# A helical minibinder against a DUF2190 family protein

The target was a DUF2190 family protein from Candidatus Macondimonas diazotrophica, possibly a single domain of it. Its site consisted mainly of strands and adjoining loops, offering a mixture of hydrophobic side chains, charged groups and exposed backbone.

Target sequence: MPSGSNVTGTMAGNNIPDLRAIAAGAISGAILIVLPKCRITVHPGAGATVKVFKSSSPHTLINADAAAGRLSYANFNSGDLSTLSSNWLLWAPGAVTTADSEGVIDNAGWTAVIAISTGGAVSNLEVVQTP

The starting design was a minibinder of 71 residues: SYSEFMIEQLTEILINQIESIIILLEAIKKGPGPESEEDFKKLSIRSLDLIEIVIEFIKQNIEKLKEELNQ

Co-folded model of the target and the binder:
Amino acid sequence: MPSGSNVTGTMAGNNIPDLRAIAAGAISGAILIVLPKCRITVHPGAGATVKVFKSSSPHTLINADAAAGRLSYANFNSGDLSTLSSNWLLWAPGAVTTADSEGVIDNAGWTAVIAISTGGAVSNLEVVQTP
Amino acid sequence: SYSEFMIEQLTEILINQIESIIILLEAIKKGPGPESEEDFKKLSIRSLDLIEIVIEFIKQNIEKLKEELNQ
Repeated sequence: MPSGSNVTGTMAGNNIPDLRAIAAGAISGAILIVLPKCRITVHPGAGATVKVFKSSSPHTLINADAAAGRLSYANFNSGDLSTLSSNWLLWAPGAVTTADSEGVIDNAGWTAVIAISTGGAVSNLEVVQTP
Repeated sequence: SYSEFMIEQLTEILINQIESIIILLEAIKKGPGPESEEDFKKLSIRSLDLIEIVIEFIKQNIEKLKEELNQ
């Protein structure tokens, strides 16, 4: 559960917790998946639509796109990703507007997560990687 | 090397966590938009609670970064 009390009291070992606020018209930046399991929790702001994308491209291609400014709100919002070296698919829950959505990415095949928020109040993306 | 990669990753995570705190604080500083003042206050308190969670994540990731640097 994403509550603060459970995060501080029970997390041990080599977890990598990451929580990112996403303003309207903004992008989270790429979150590279480096551990076998990844829990994603989305908390859309009021009136916001959050889209989460996943990639199976090598980290080197994702980092190249990031350095070149190609992992942008505009590219992901338009759905035209043709200029990117990395490949991205919309994460299965789709666009998130009103309810917290969470999922687990198991098995080594997914290398990164990125999210955009199309409007509304600030949204939050929580990505916790575990062994 | 793996250690250099992890140092870069943990550093990038920390930078983005700091940016998230800034975004949450800027929303509070901006004040109410279309929402009522009462709803704005409730959202602002929730944002402060989220900042406390982000600070805890920052502490954990700093510890991991220290371990990578001490290898």

All structures and changes in binding described here came from computational predictions, and none was measured.

Two binder helices met the target strand running from Ile16 to Ala21. From the first, Gln17 and Ser20 hydrogen-bonded to its backbone, while Phe5, Met6 and Gln9 covered the nearby target residues Leu32 and Val34. From the second, Phe57 lay across the strand and Asn61 bonded to the backbone of target Pro17. Each mutant was made from, and compared with, the current lead, initially the starting design.

## Along the central strand

The first mutant changed binder serine 20 to alanine and glutamine 60 to leucine, and the modelled interaction became much weaker. Ser20 had bonded to the backbone of target Leu19 and Ala21, and Gln60 had rested against target Pro17. The mutant could not be placed reliably. Loss of the serine hydroxyl was a plausible cause, though the two substitutions were not separated.

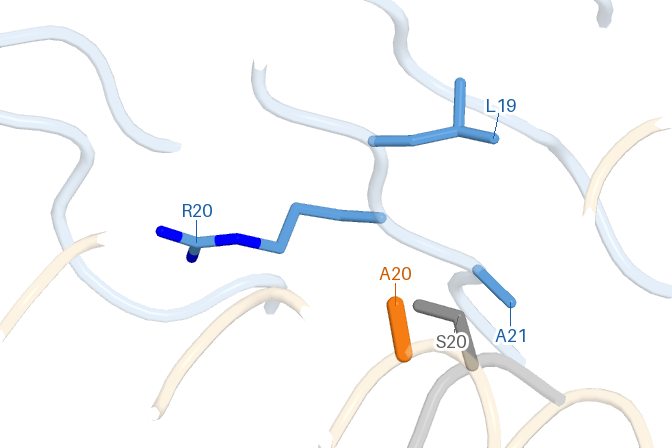
Binder serine 20 to alanine beside target Leu19, Arg20 and Ala21, with the old side chain gray, the new one orange and target residues blue. These views use one predicted model apiece and draw its polar contacts as dashes; the text follows the consensus of the predictions, so the two can differ.

Changing binder isoleucine 13 to methionine and phenylalanine 57 to serine was predicted to weaken binding greatly. Ile13 had touched target Asp18, and Phe57 had covered target Pro17, Asp18 and Leu19. No dependable complex emerged, perhaps because serine could replace so little of the ring's surface.

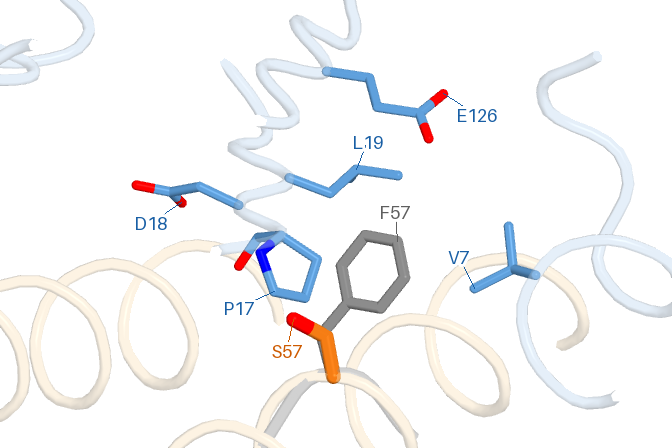
Binder phenylalanine 57 to serine, overlaid on the earlier design's pose, near target Pro17, Asp18 and Leu19.

With binder phenylalanine 5 changed to methionine and isoleucine 13 to valine, the modelled interface deteriorated sharply. Phe5 had sat against target Leu32, Val34 and His59, so the pair may have thinned the packing both there and at target Asp18. The new arrangement was too uncertain to confirm this.

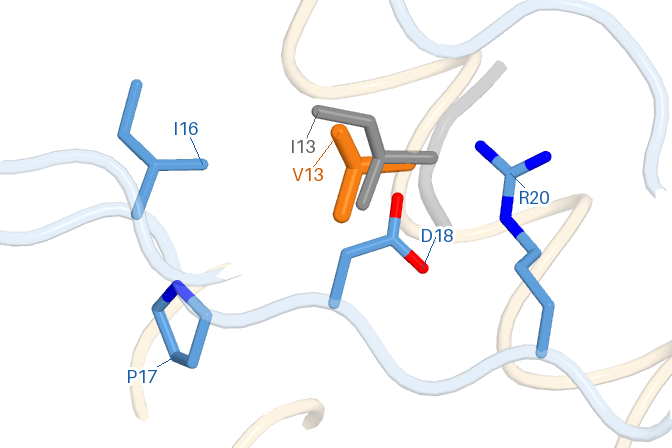
Binder isoleucine 13 to valine, with target Ile16, Pro17, Asp18 and Arg20.

Substituting binder glutamine 17 to leucine and glutamate 56 to glutamine left predicted binding about the same. Position 17 lost its bond to the backbone of target Pro17, and position 56 had no lasting contact in either form. The binder shifted, giving up contacts made by Phe5 and Met6 while its Asn16, Ala27 and Glu35 gained interactions with target Arg20, Val122 and Ala46, respectively. The gains may have offset the losses, and the mutant was not kept.

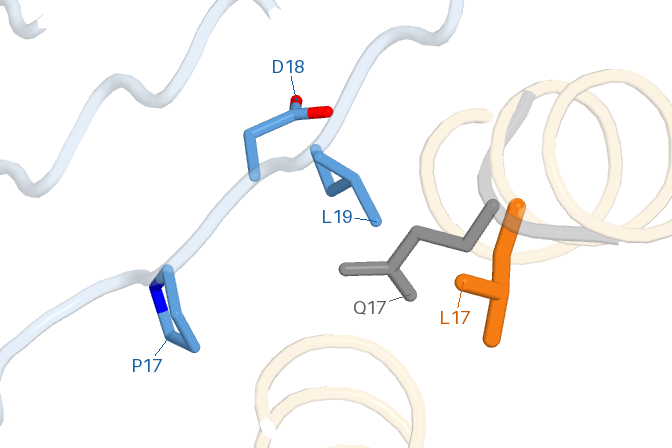
Binder glutamine 17 to leucine beside target Pro17, Asp18 and Leu19.

A mutant taking binder isoleucine 13 to leucine and phenylalanine 57 to leucine was far less likely to bind, by the model. The original packing over target Pro17 to Leu19 gave way to an uncertain placement. Both replacements were hydrophobic, which suggested that shape or size mattered at one or both positions.

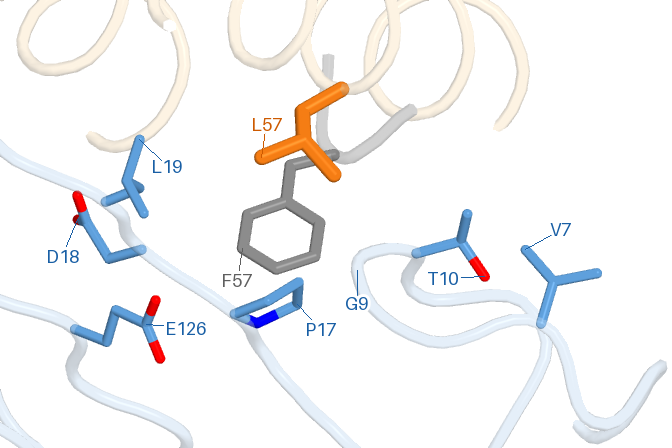
Binder phenylalanine 57 to leucine, with target Pro17, Asp18, Leu19 and Glu126.

Binder isoleucine 13 to aspartate, paired with isoleucine 53 to phenylalanine, was computed to be highly unfavorable. Ile13 had faced target Asp18, while Ile53 had only grazed target Leu19. Repulsion between the aspartates or crowding by the new ring could have been responsible, but there was no trustworthy structure to distinguish them.

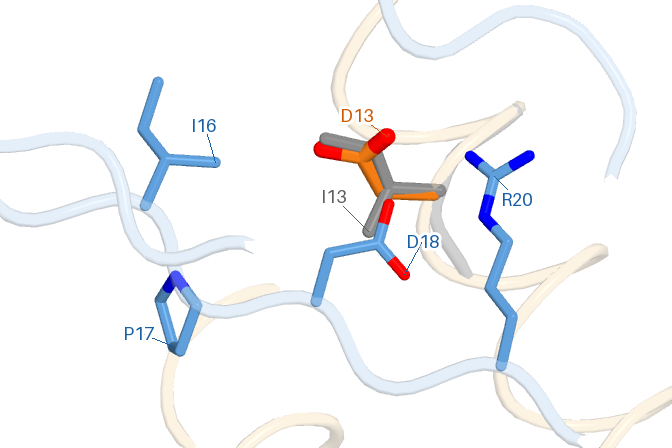
Binder isoleucine 13 to aspartate, overlaid on the earlier design's pose, near target Pro17, Asp18 and Arg20.

## The asparagine loop and neighboring strands

On its own, binder lysine 64 to tyrosine was predicted to weaken binding. Lys64 had lain against target Asn14 and Asn15 and bonded to the Asn15 backbone, whereas the mutant's position was poorly defined. A rigid, bulky ring probably fitted this loop less easily than a flexible chain.

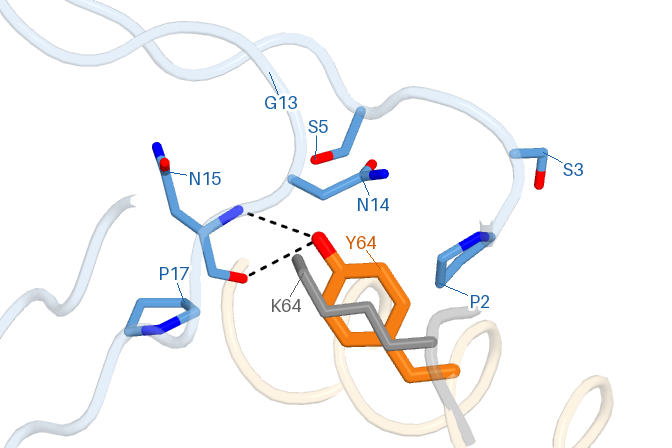
Binder lysine 64 to tyrosine beside target Gly13, Asn14, Asn15 and Pro17.

When binder serine 20 went to aspartate and glutamate 56 to asparagine, the modelled interaction grew far weaker. No reliable contacts could be assigned. Since Glu56 had not engaged the target, suspicion fell on position 20, where aspartate would have put a charge against target Leu19 and Ala21 and, like alanine, removed a hydrogen-bond donor.

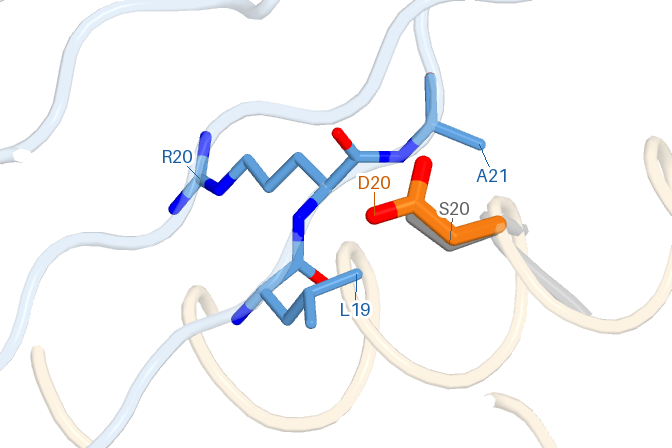
Binder serine 20 to aspartate, overlaid on the earlier design's pose, with target Leu19, Arg20 and Ala21.

The single substitution of binder phenylalanine 57 to tyrosine made the modelled interaction much stronger. The ring stayed over target Pro17, Asp18 and Leu19, and now also touched and hydrogen-bonded to target Glu126. The added hydroxyl apparently reached a polar partner at no cost to the existing packing. This mutant became the current lead.

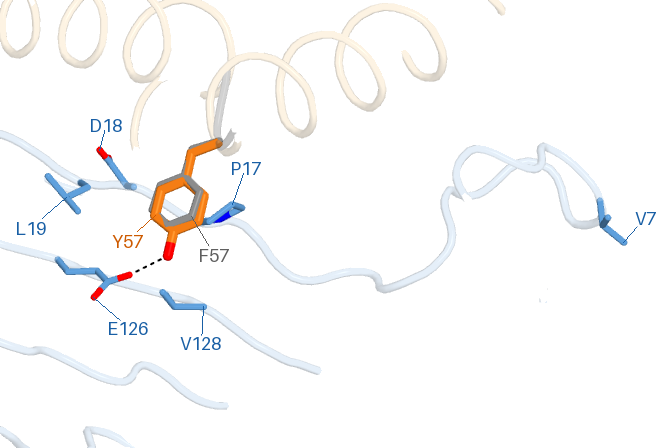
Binder phenylalanine 57 to tyrosine, with target Pro17, Asp18, Leu19 and Glu126.

Changing binder isoleucine 13 to lysine and valine 54 to tryptophan made the modelled interface deteriorate severely. The old residues had contacted target Asp18 and Leu19, respectively, and the mutant found no convincing fit. Lysine could in principle have paired with the aspartate, so the bulk of tryptophan was a reasonable suspect, although not an isolated one.

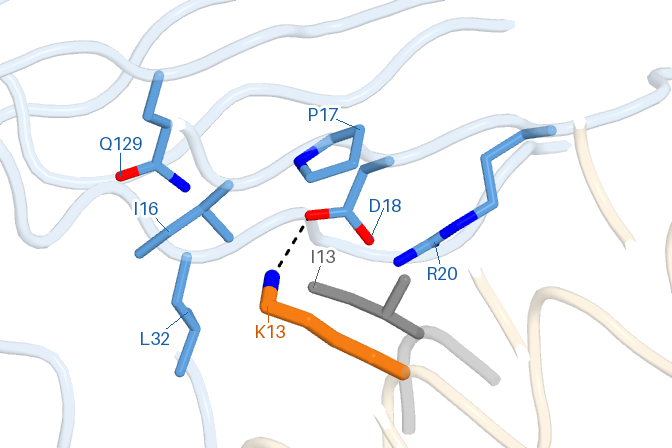
Binder isoleucine 13 to lysine near target Ile16, Asp18, Arg20 and Leu32.

## The rim and the surface around target Leu19

Binder glutamate 67 to aspartate made no appreciable difference to predicted binding. Glu67, near the end of the second helix, had just brushed target Gly9, and the shorter aspartate had no persistent contact. That touch seemed to contribute little, and the current lead stood.

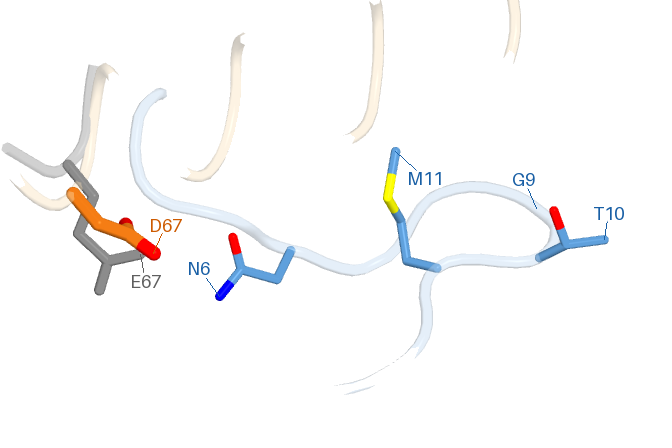
Binder glutamate 67 to aspartate, with target Asn6, Gly9, Thr10 and Met11.

With binder leucine 43 changed to glutamate and leucine 50 to phenylalanine, the modelled interface improved. Leu43 had lacked a stable partner, but Glu43 reached target Ala46. Leu50 had scarcely reached target Leu19 and Asn124, whereas Phe50 packed against both and against target His43. Binder Leu24 also gained target Val122, and binder Arg46 bonded to the backbone of target Pro44, although binder Phe5 lost target His59. The ring plausibly filled spare room, but the credit belonged to the pair, and both were carried forward.

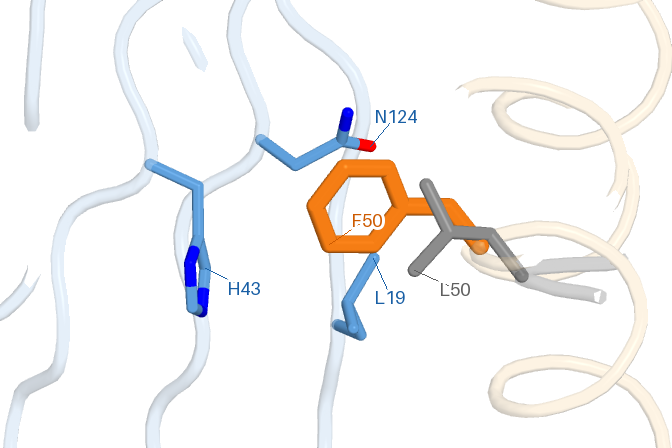
Binder leucine 50 to phenylalanine beside target Leu19, His43 and Asn124.

Exchanging binder leucine 10 to isoleucine was computed to be roughly neutral. Neither isomer made a sustained target contact from this position on the first helix, consistent with the lack of effect, and leucine stayed.

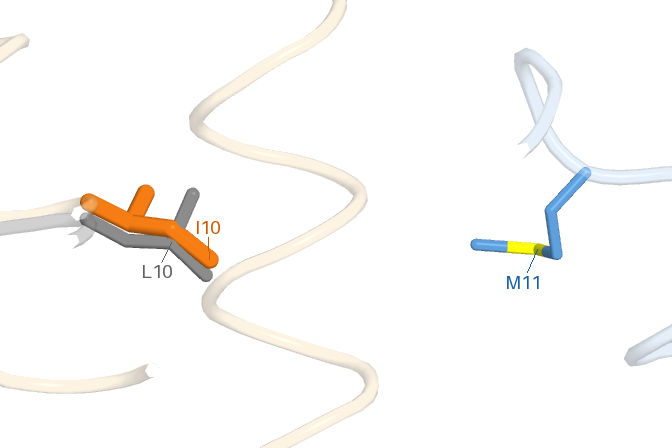
Binder leucine 10 to isoleucine, with target Met11.

Together, binder glutamate 12 to aspartate and valine 54 to threonine were predicted to strengthen binding. Position 12 went from no regular contact to grazing target Ala30, while Thr54 touched target Leu19 more lightly than valine had. Binder Asn16 gained a hydrogen bond to target Arg20, but binder Tyr57 and Gln60 lost their packing against target Asp18 and Pro17, respectively. These contacts did not clearly explain the gain. Both substitutions entered the current lead.

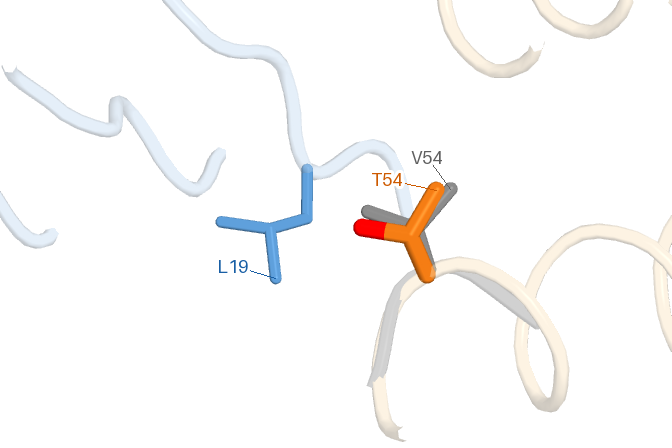
Binder valine 54 to threonine beside target Leu19.

## Target Asp18 and the asparagine loop

After binder isoleucine 13 was changed to threonine and lysine 64 to alanine, the modelled interaction held about steady. Thr13 still contacted target Asp18, while Ala64 touched target Asn14 in place of lysine's packing and backbone bond at target Asn15. Binder Leu10, Tyr57 and Gln60 picked up target Ile16, Asp18 and Pro17, respectively. Isoleucine thus appeared dispensable in this background, a caution against blaming position 13 for the earlier paired losses. The mutant was not adopted.

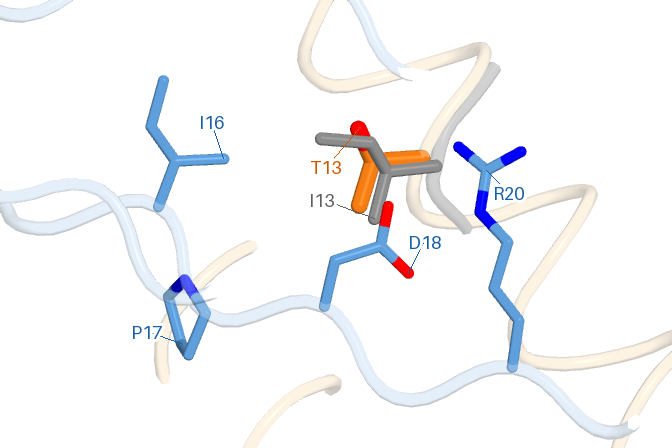
Binder isoleucine 13 to threonine, with target Ile16, Pro17, Asp18 and Arg20.

Binder lysine 64 to alanine alone left the design about as likely to bind, by the model. Position 64 again traded target Asn15 for Asn14, while binder Gln60 regained target Pro17 and binder Glu67 bonded to target Asn14. The lysine's bond seemed replaceable, suggesting that tyrosine's earlier penalty came from its bulk. The current lead was unchanged.

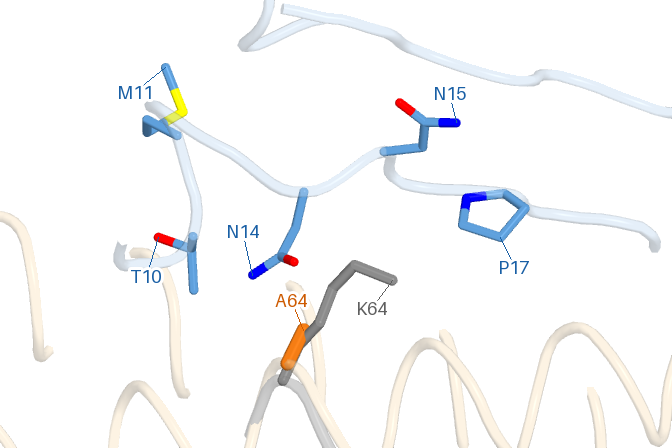
Binder lysine 64 to alanine near target Asn14, Asn15 and Pro17.

## The whole interface

The best design overall carried glutamate 12 to aspartate, leucine 43 to glutamate, leucine 50 to phenylalanine, valine 54 to threonine and phenylalanine 57 to tyrosine. Its interface was predicted with confidence and computed to be far more favorable than the starting one.

Final sequence: SYSEFMIEQLTDILINQIESIIILLEAIKKGPGPESEEDFKKESIRSLDFIEITIEYIKQNIEKLKEELNQ

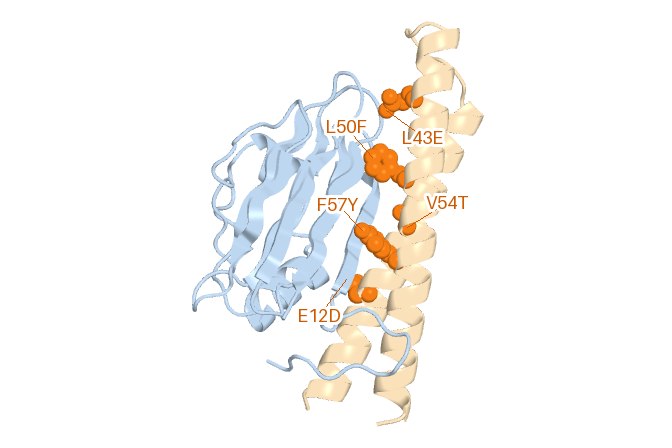
The final complex, with the target pale blue, the binder pale orange and side chains that differ from the start as orange spheres.

The predictions favored a binder that covered the central strand with aromatic rings and met its backbone with polar side chains. The clearest preference was for binder Tyr57, lying on target Pro17 and Leu19 and bonding to target Glu126. Binder Phe50, against target His43 and Asn124, was favored together with Glu43, which ended up beside target Ala121. Binder Asp12 and Thr54 were likewise supported only as a pair.

Binder Gln17, Ser20, Arg46, Asn61 and Lys64 supplied the bonds to target backbone. Of these, the small hydroxyl at 20 looked worth preserving, while 17 and 64 tolerated some change. Hydrophobic residues on the first helix completed the interface over target Ala21, Val34 and Val122.

The model disfavored tyrosine at binder position 64. Paired substitutions argued, less directly, against removing the ring at 5 or 57, putting alanine or aspartate at 20, adding large aromatics at 53 or 54, or placing a charge at 13.